Engineer: The target is Trypanosoma actin-related protein 2/3 complex subunit 5: MTQLTQIIDKLDTTTFPDMTFSSIRTIANYMNSHTTNNNDIENDISTLNTQQRDILMKVLYCCLANDSRSSATYFRWHEKLHAVAGSGAIIRVMTDRPKDTGEQTNNNRK

The starting design is a 78-residue minibinder: STRRAVREAGEVAAELFDNESAIKLFESLSDGNAGRLVKFFLSTVTEPKNYAFLKKRNAEKTEEFIEALKELIEEVEN

Folding the sequences together gives this model.
């Protein structure tokens, strides 16, 4: 379990996309302090499950909206996250879809 | 202009994704680094599975969003 997973597990993303920067400042500071080594970024992302990766994607878009000064950091994390999570994660974040990546929502009538 | 192209892309996205905050998100990305993320959006929405999903949701706005993203890329790279 990484420090990143602990920070993500404490976040409340129900106000996305209107999350305040103060509410995401801890994770923004974490990402800004861990941007110098791609392997560390990739390792952190590899420890996240699908739900945590969706949360991180929401955070990255809010960081880009609220802290454009550090946008290079957030683009770097976004690129690595996208490589692992796939483009479907971006669509899920933008549509706020109720569907999980699991199969049970499409097979309710079993 | 770049500002106009950003606003247009955000307005189309807000309707396509049913998310009015997409306007704010796109406008925040206009500060010179938007081109990278817009190219990721274009790549994402044109991927065959995503494109098919989005067309079923709203075919007209899907095509409008793709065109708006292409125009925004041209404005940023101009």
């Amino acid at each position: 379990m990484t420090q990143l997973t602990q920070i993500i597990d404490k976040l409340d993303t129900t106000t996305f996309p209107d999350m305040t920067f103060s509410s995401i400042r801890t994770i923004a500071n974490y990402m800004n302090s861990h941007t110098t080594n791609n392997n560390d970024i990739e390792n952190d992302i590899s420890t996240l499950n699908t739900q945590q990766r969706d949360i991180l994607m929401k955070v990255l878009y809010c960081c880009l909206a609220n802290d454009s000064r550090s946008s290079a950091t957030y683009f770097r994390w976004h690129e690595k996250l996208h490589a692992v999570a796939g483009s479907g994660a971006i669509i899920r974040v933008m549509t706020d879809r109720p569907k999980d990546t699991g199969e049970q929502t499409n097979n309710n009538r079993k | 202009s770049t500002r106009r192209a950003v606003r247009e892309a955000g307005e189309v996205a807000a309707e396509l994704f049913d998310n009015e905050s997409a306007i704010k998100l796109f406008e925040s990305l206009s500060d010179g680094n938007a081109g990278r993320l817009v190219k990721f959006f274009l790549s994402t929405v044109t991927e065959p599975k995503n494109y098919a999903f989005l067309k079923k949701r709203n075919a007209e706005k899907t095509e409008e969003f793709i065109e708006a993203l292409k125009e925004l890329i041209e404005e940023v790279e101009n």

Where do they meet?

Analyst: Along a mostly helical, largely hydrophobic surface. Binder Phe17, Leu25, Phe41, Thr44 and Phe53 cover target Tyr61, Ile90, Ile91 and Met94. The binder's third helix also lies against target Phe75 and His78, while binder Glu47 and Asn50 hydrogen-bond to target Ser87. All structures and binding effects here are computed, not measured.

Engineer: What does F17W+S28M do to the binder?

Analyst: It is predicted to diminish binding. Originally, Phe17 in helix 1 rests on target Ile91, Met94 and Thr95, and Ser28 in helix 2 meets target Ala65. The larger replacements may crowd these spots, but the design has no reliable bound model to check.

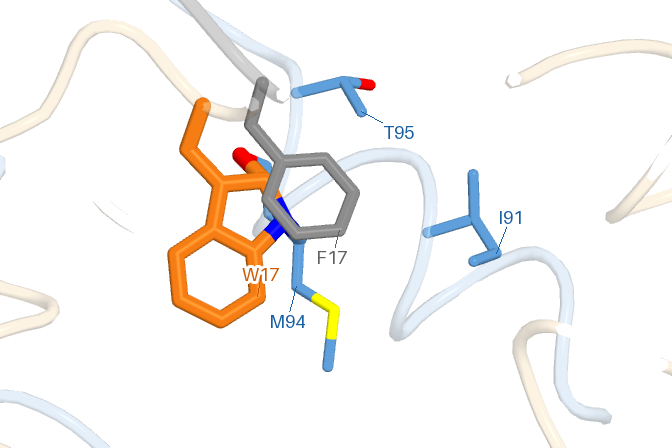
F17W beside target Ile91, Met94 and Thr95, with the old side chain gray, the new one orange and target residues blue. Dashes in these pictures mark polar contacts in a single prediction; the text goes by what most predictions agree on, which may be fewer bonds.

Engineer: And F40Y+L54A?

Analyst: Predicted binding is weaker than for the start. Phe40 in helix 3 lies against target His78, while Leu54 in helix 4 grazes target Ile91. The variant cannot be placed with confidence, so the effects of adding a hydroxyl and trimming the leucine stay unresolved.

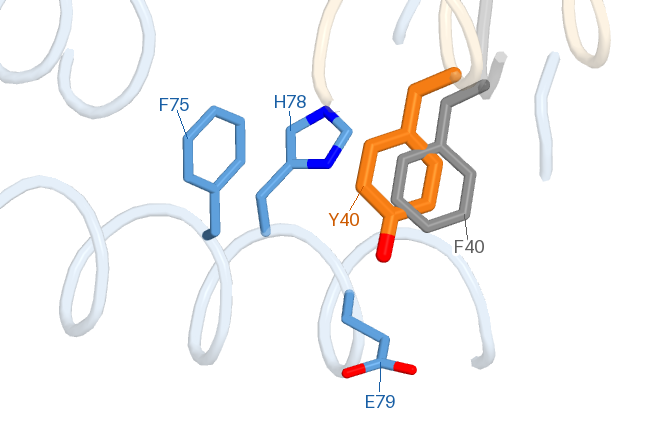
F40Y near target Phe75, His78 and Glu79.

Engineer: What about F40I alone?

Analyst: That is predicted to boost binding, and it becomes the current lead. Ile40 keeps the contact with target His78 and also reaches His82. A branched aliphatic side chain may fit this patch better than a flat ring.

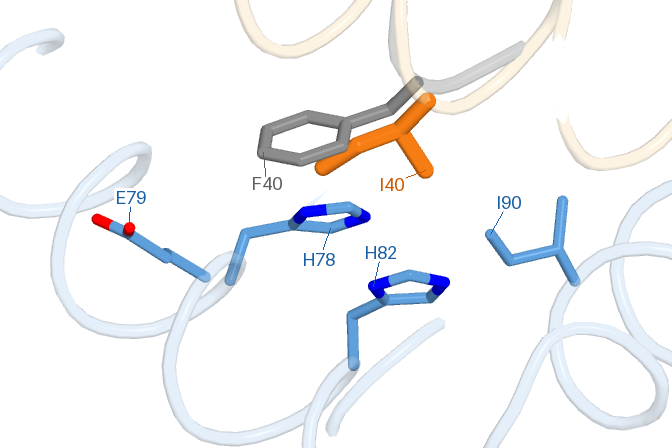
F40I with target His78, Glu79, His82 and Ile90.

Engineer: How does S28E fare on that lead?

Analyst: Computed binding goes down. In the lead, Ser28 hydrogen-bonds to the backbone of target Leu64. Glutamate is longer, charged and lacks serine's hydroxyl, so it plausibly suits this close approach poorly, though its placement is uncertain.

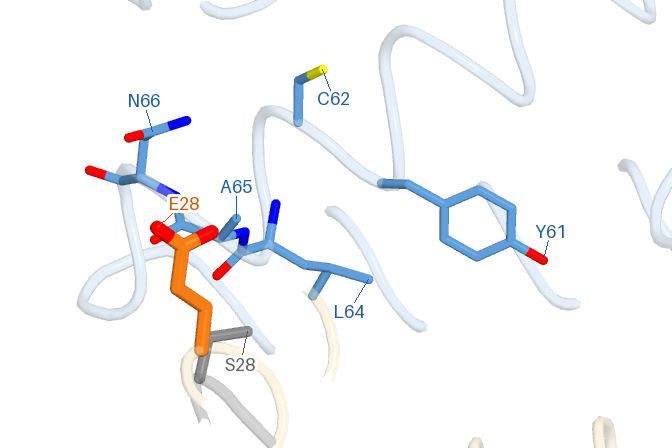
S28E laid onto the earlier pose, near target Leu64, Ala65 and Asn66.

Engineer: What happens with N33F+R36K?

Analyst: Predicted binding is about the same, so the lead stays. In helix 3, Phe33 keeps asparagine's contact with target Phe75 and adds Ala72, while Lys36 preserves arginine's salt bridge to target Glu79. The extra nonpolar contact brings no evident net benefit.

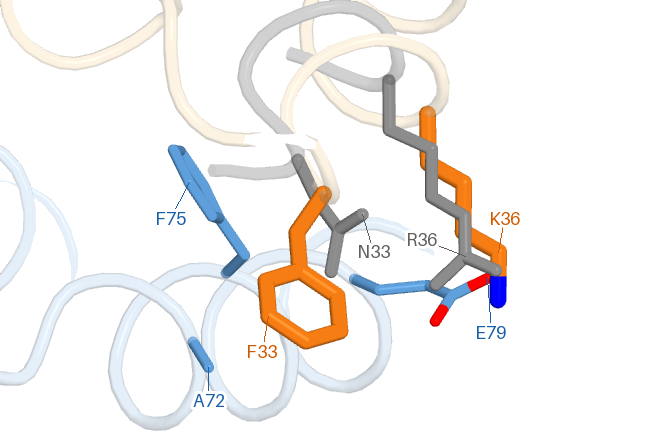
N33F+R36K beside target Ala72, Phe75 and Glu79.

Engineer: And N19L+S21F?

Analyst: This design is predicted to bind far more tightly and becomes the current lead. Loop residue Asn19 only skims target Pro17, Met94 and Arg97, whereas leucine settles against them. In helix 2, Ser21 meets just target Pro17, while phenylalanine also reaches Phe16, Tyr61, Cys62 and Ala65. Covering this nonpolar surface probably helps, though neither mutation can take the credit alone.

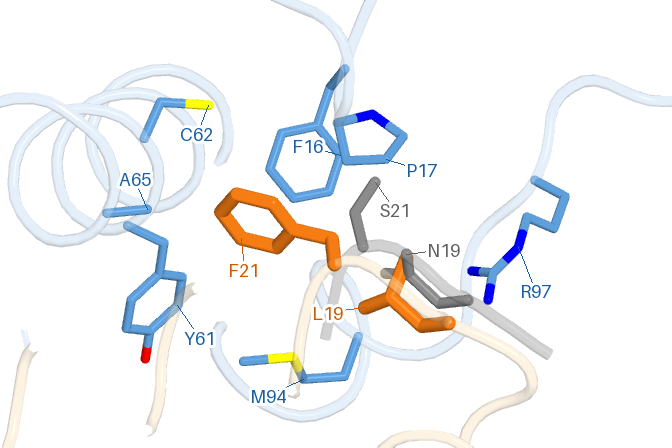
N19L+S21F among target Phe16, Pro17, Tyr61, Cys62, Ala65, Met94 and Arg97.

Engineer: What does L19H+F41Y do?

Analyst: Computed binding drops sharply. His19 stays on target Pro17 and Met94, trading Arg97 for Phe16 and a hydrogen bond to the Asp96 backbone. In helix 3, Tyr41 keeps target Tyr61 and Ile90 but loses Met94. Both mutations bring polar groups to a greasy patch, which may cost more than the new bond repays.

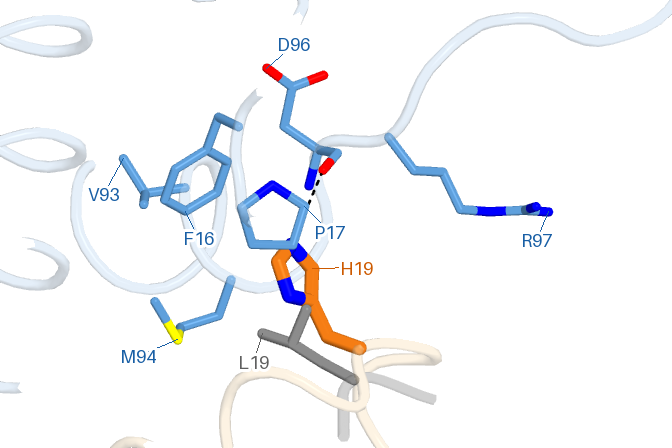
L19H near target Phe16, Pro17, Met94, Asp96 and Arg97.

Engineer: How about D18T+F21V?

Analyst: Predicted binding is much weaker. Loop residue Asp18 hardly reaches target Arg97, while Thr18 hydrogen-bonds to it through the binder's backbone. Val21 keeps only target Pro17 of the ring's partners, and binder Ser28 loses its bond to target Leu64. The cost could come from removing aspartate, from valine's poor fit in a helix, or both.

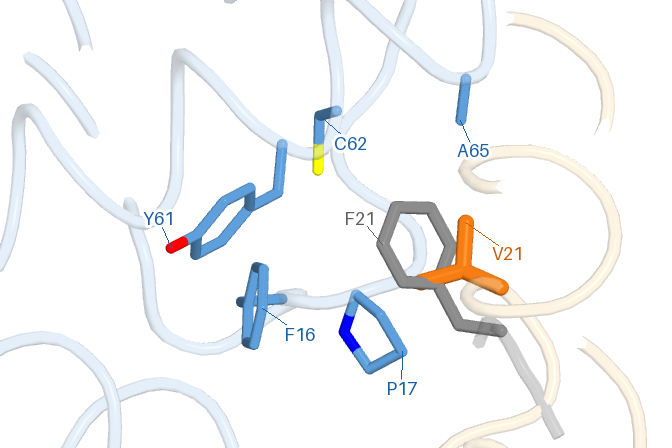
F21V with target Phe16, Pro17, Tyr61, Cys62 and Ala65.

Engineer: And D18W+D31L?

Analyst: The pair is predicted to diminish binding greatly. Trp18 reaches target Val93 and Met94 and bonds to the Val93 backbone, but binder Leu19 comes off target Pro17 and Met94. In helix 3, Leu31 forfeits aspartate's hydrogen bond to target Ser71. Tryptophan may be gaining its contacts at its neighbor's expense.

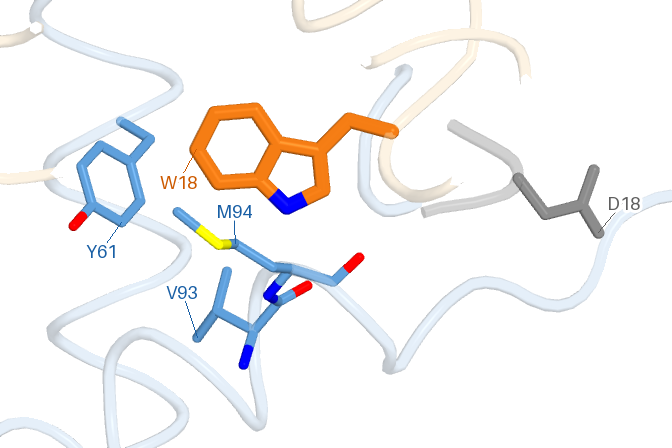
D18W near target Tyr61, Val93 and Met94, with the old binder laid onto the new pose.

Engineer: What comes of F17S+F53Y?

Analyst: The design is predicted to bind far more weakly. Ser17 gives up phenylalanine's hold on target Met94 and Thr95, along with a backbone hydrogen bond to Arg97. Tyr53 in helix 4 keeps target Ile91 and adds Thr95, but the binder shifts and its Leu19 leaves target Met94. Losing a hydrophobic anchor is a plausible cause, although tyrosine may contribute.

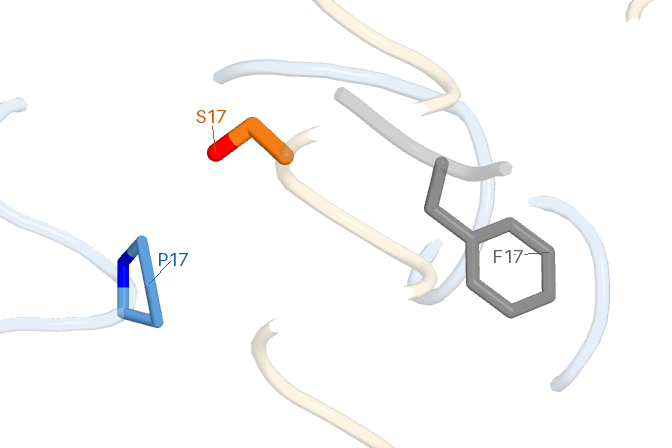
F17S and target Pro17, with the old binder laid onto the new pose.

Engineer: And K24F+S28Y?

Analyst: Computed binding goes down steeply. In helix 2, Lys24 touches target Ala65 and hydrogen-bonds to Asn66, whereas Phe24 finds no lasting partner. Tyr28 lies against target Ala65 and Ser68 but lacks serine's bond to the Leu64 backbone. This stretch seems to favor hydrogen bonds over aromatic bulk.

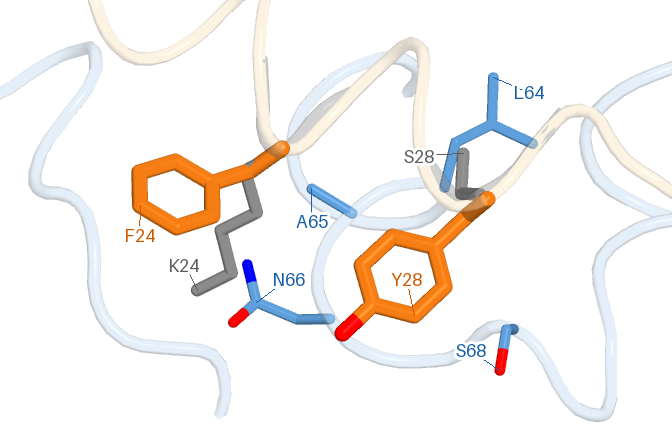
K24F+S28Y beside target Leu64, Ala65, Asn66 and Ser68.

Engineer: What about R36K+V38A?

Analyst: Computed binding goes up, making this the current lead. Lys36 leans on target Phe75 in place of arginine's salt bridge to Glu79. Position 38, also in helix 3, makes no consistent target contact with either side chain. Binder Leu25 and Ser28 gain contacts with target Ala65 as binder Lys24 loses it, and binder Leu29 and Ala34 leave target Phe75. The helices may settle differently, but the contacts give no clear explanation.

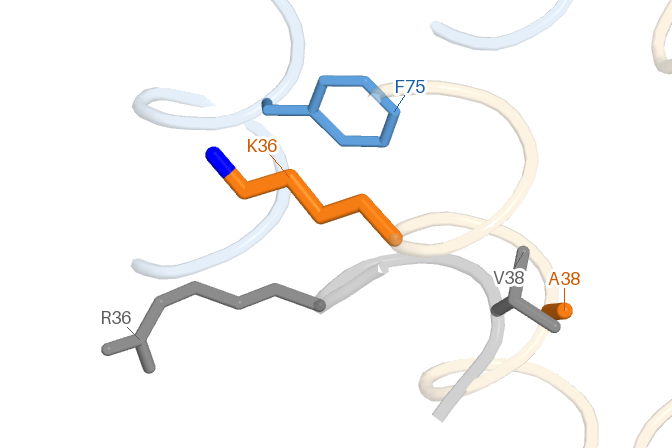
R36K+V38A and target Phe75, with the old binder laid onto the new pose.

Engineer: How does F21A+L25I compare?

Analyst: Predicted binding is essentially unchanged, and the lead stands. Ala21 loses the ring's packing and only brushes target Ala65, while Ile25 in helix 2 retains leucine's contacts with target Tyr61, Leu64 and Ala65. The ring appears dispensable here, unless isoleucine or nearby adjustments compensate.

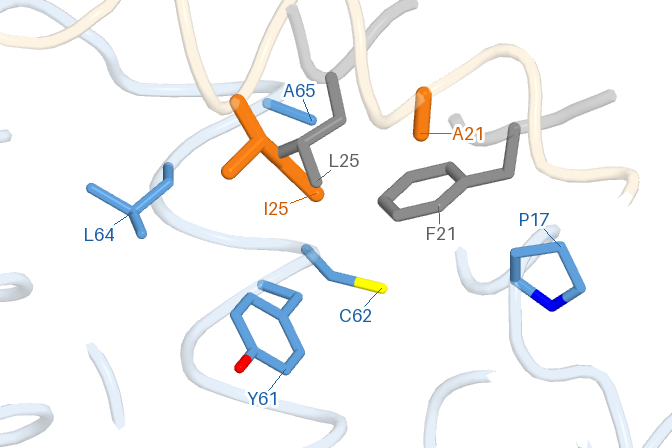
F21A+L25I among target Pro17, Tyr61, Cys62, Leu64 and Ala65.

Engineer: And L37V+N50V?

Analyst: That is predicted to bind more weakly. Val37 in helix 3 still meets target Phe75. Val50 in helix 4 keeps target Ile91 but cannot make asparagine's hydrogen bond to Ser87. That loss is a reasonable suspect, though shortening Leu37 could matter too.

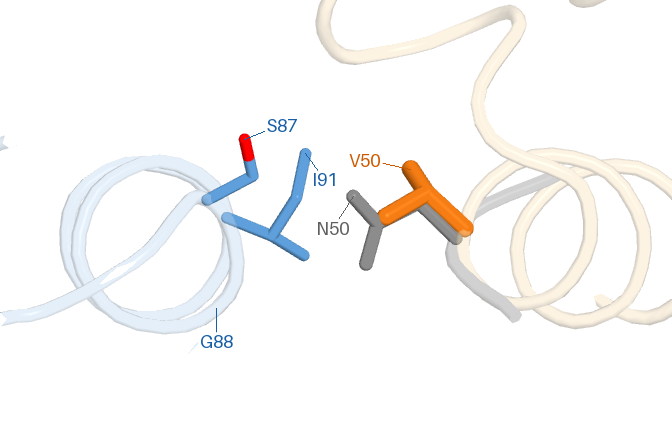
N50V beside target Ser87, Gly88 and Ile91.

Engineer: What does F21L do by itself?

Analyst: Computed binding holds about level, so the lead keeps Phe21. Leucine touches target Phe16 and Pro17 and gives up Tyr61, Cys62 and Ala65. This suggests that those ring contacts add little beyond what leucine provides.

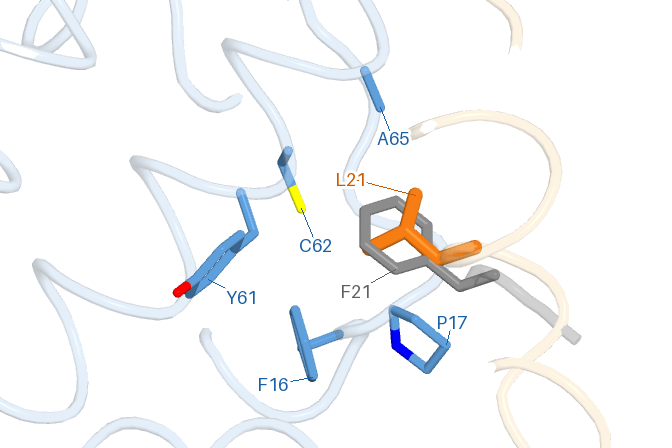
F21L with target Phe16, Pro17, Tyr61, Cys62 and Ala65.

Engineer: How about L29F+R57E?

Analyst: Predicted binding is far weaker. Loop residue Leu29 touches target Leu64, and phenylalanine adds Ser71 and Phe75, but binder Lys36 and Ile40 lose that same Phe75. In helix 4, Glu57 removes a positive charge near target Arg97, yet forms no salt bridge and loses arginine's contact with target Thr95. Disrupted packing may outweigh any relief of repulsion.

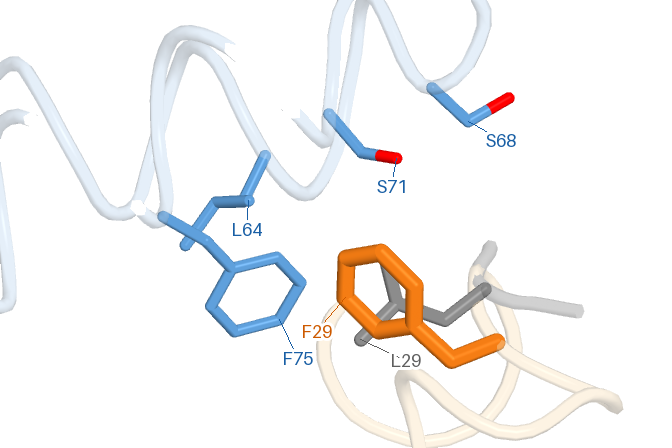
L29F near target Leu64, Ser68, Ser71 and Phe75.

Engineer: And F41Y+E47G?

Analyst: Together they are predicted to diminish binding. Tyr41 hydrogen-bonds to target Tyr61 and keeps Ile90, but again loses Met94. Gly47 drops glutamate's hydrogen bond to target Ser87 and may loosen its own loop. Either mutation could be responsible.

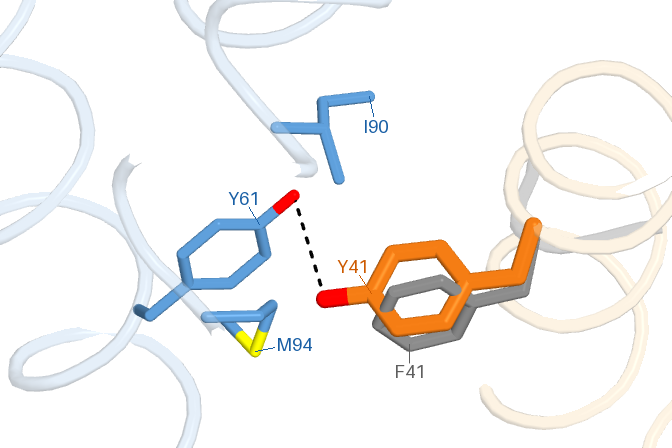
F41Y among target Tyr61, Ile90 and Met94.

Engineer: What happens with N33D?

Analyst: There is no real change in predicted binding, and the lead is kept. Aspartate, like asparagine, hydrogen-bonds to target Ser71 and rests against Phe75. Their similar shapes apparently serve equally well despite the added charge.

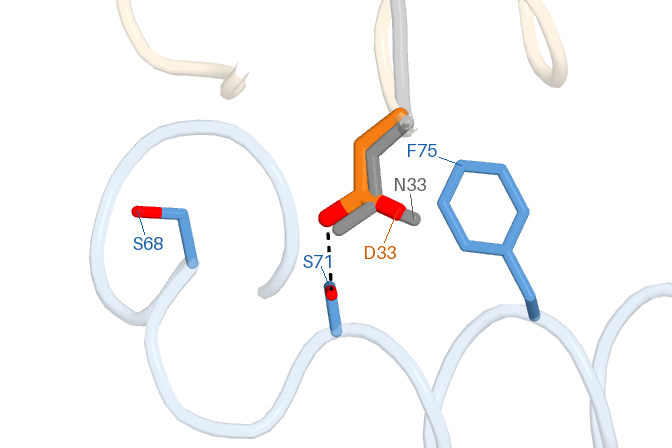
N33D beside target Ser68, Ser71 and Phe75.

Engineer: And D18E+F21Y?

Analyst: Computed binding goes down. Glu18, like aspartate, only grazes target Arg97. Tyr21 keeps target Pro17 and Ala65 but exchanges Tyr61 and Cys62 for Phe16, and binder Ser28 loses its backbone bond to target Ser68. The hydroxyl may be awkward to bury, or the loop may prefer aspartate.

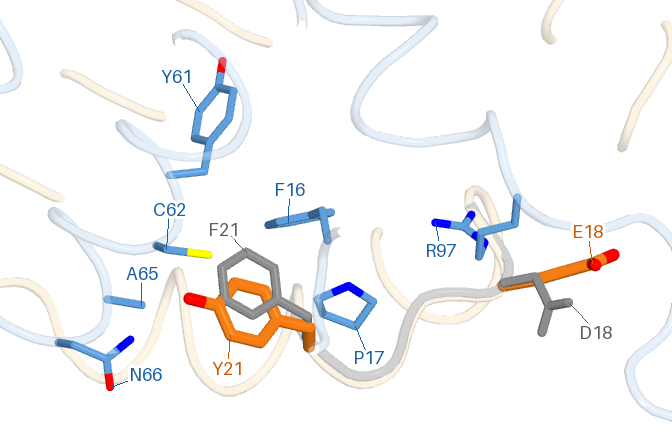
D18E+F21Y near target Phe16, Pro17, Tyr61, Cys62, Ala65 and Arg97.

Engineer: Which design is best overall?

Analyst: The one carrying N19L+S21F+R36K+V38A+F40I, which is predicted to bind far more tightly than the start: STRRAVREAGEVAAELFDLEFAIKLFESLSDGNAGKLAKIFLSTVTEPKNYAFLKKRNAEKTEEFIEALKELIEEVEN

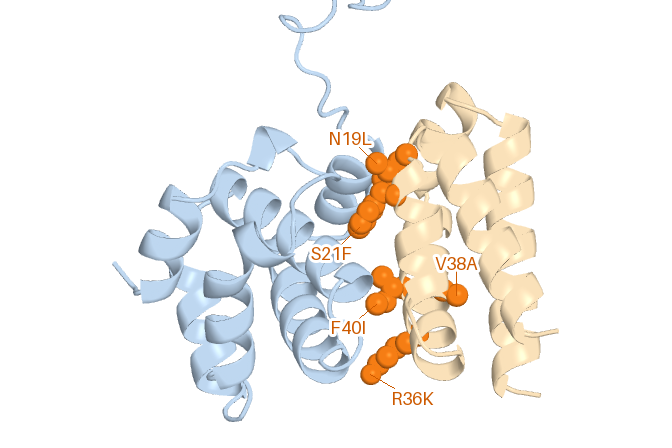
The final complex, with the target pale blue, the binder pale orange and side chains that differ from the start as orange spheres.

Engineer: So what does this target want from a binder?

Analyst: The predictions favor nonpolar cover over target Pro17, Tyr61, Ile90, Ile91 and Met94, supplied by binder Phe17, Leu19, Phe21, Leu25, Phe41 and Phe53. The largest gain comes from making positions 19 and 21 hydrophobic together, although 21 need not be aromatic: leucine serves, as does alanine alongside Ile25. Against target His78, position 40 does better with isoleucine than phenylalanine, and Lys36 and Ala38 are favored as a pair.

Around that core, they favor keeping hydrogen bonds: a small Ser28 against the target backbone, Lys24 at target Asn66, and Glu47 and Asn50 at target Ser87. Binder position 33 is permissive.

They argue against bulk at binder position 28, polar groups at 17, 19 or 41, and replacing Asp18, although most of that evidence comes from paired mutations. They also disfavor designs in which a large ring gains contacts while its neighbors lose theirs.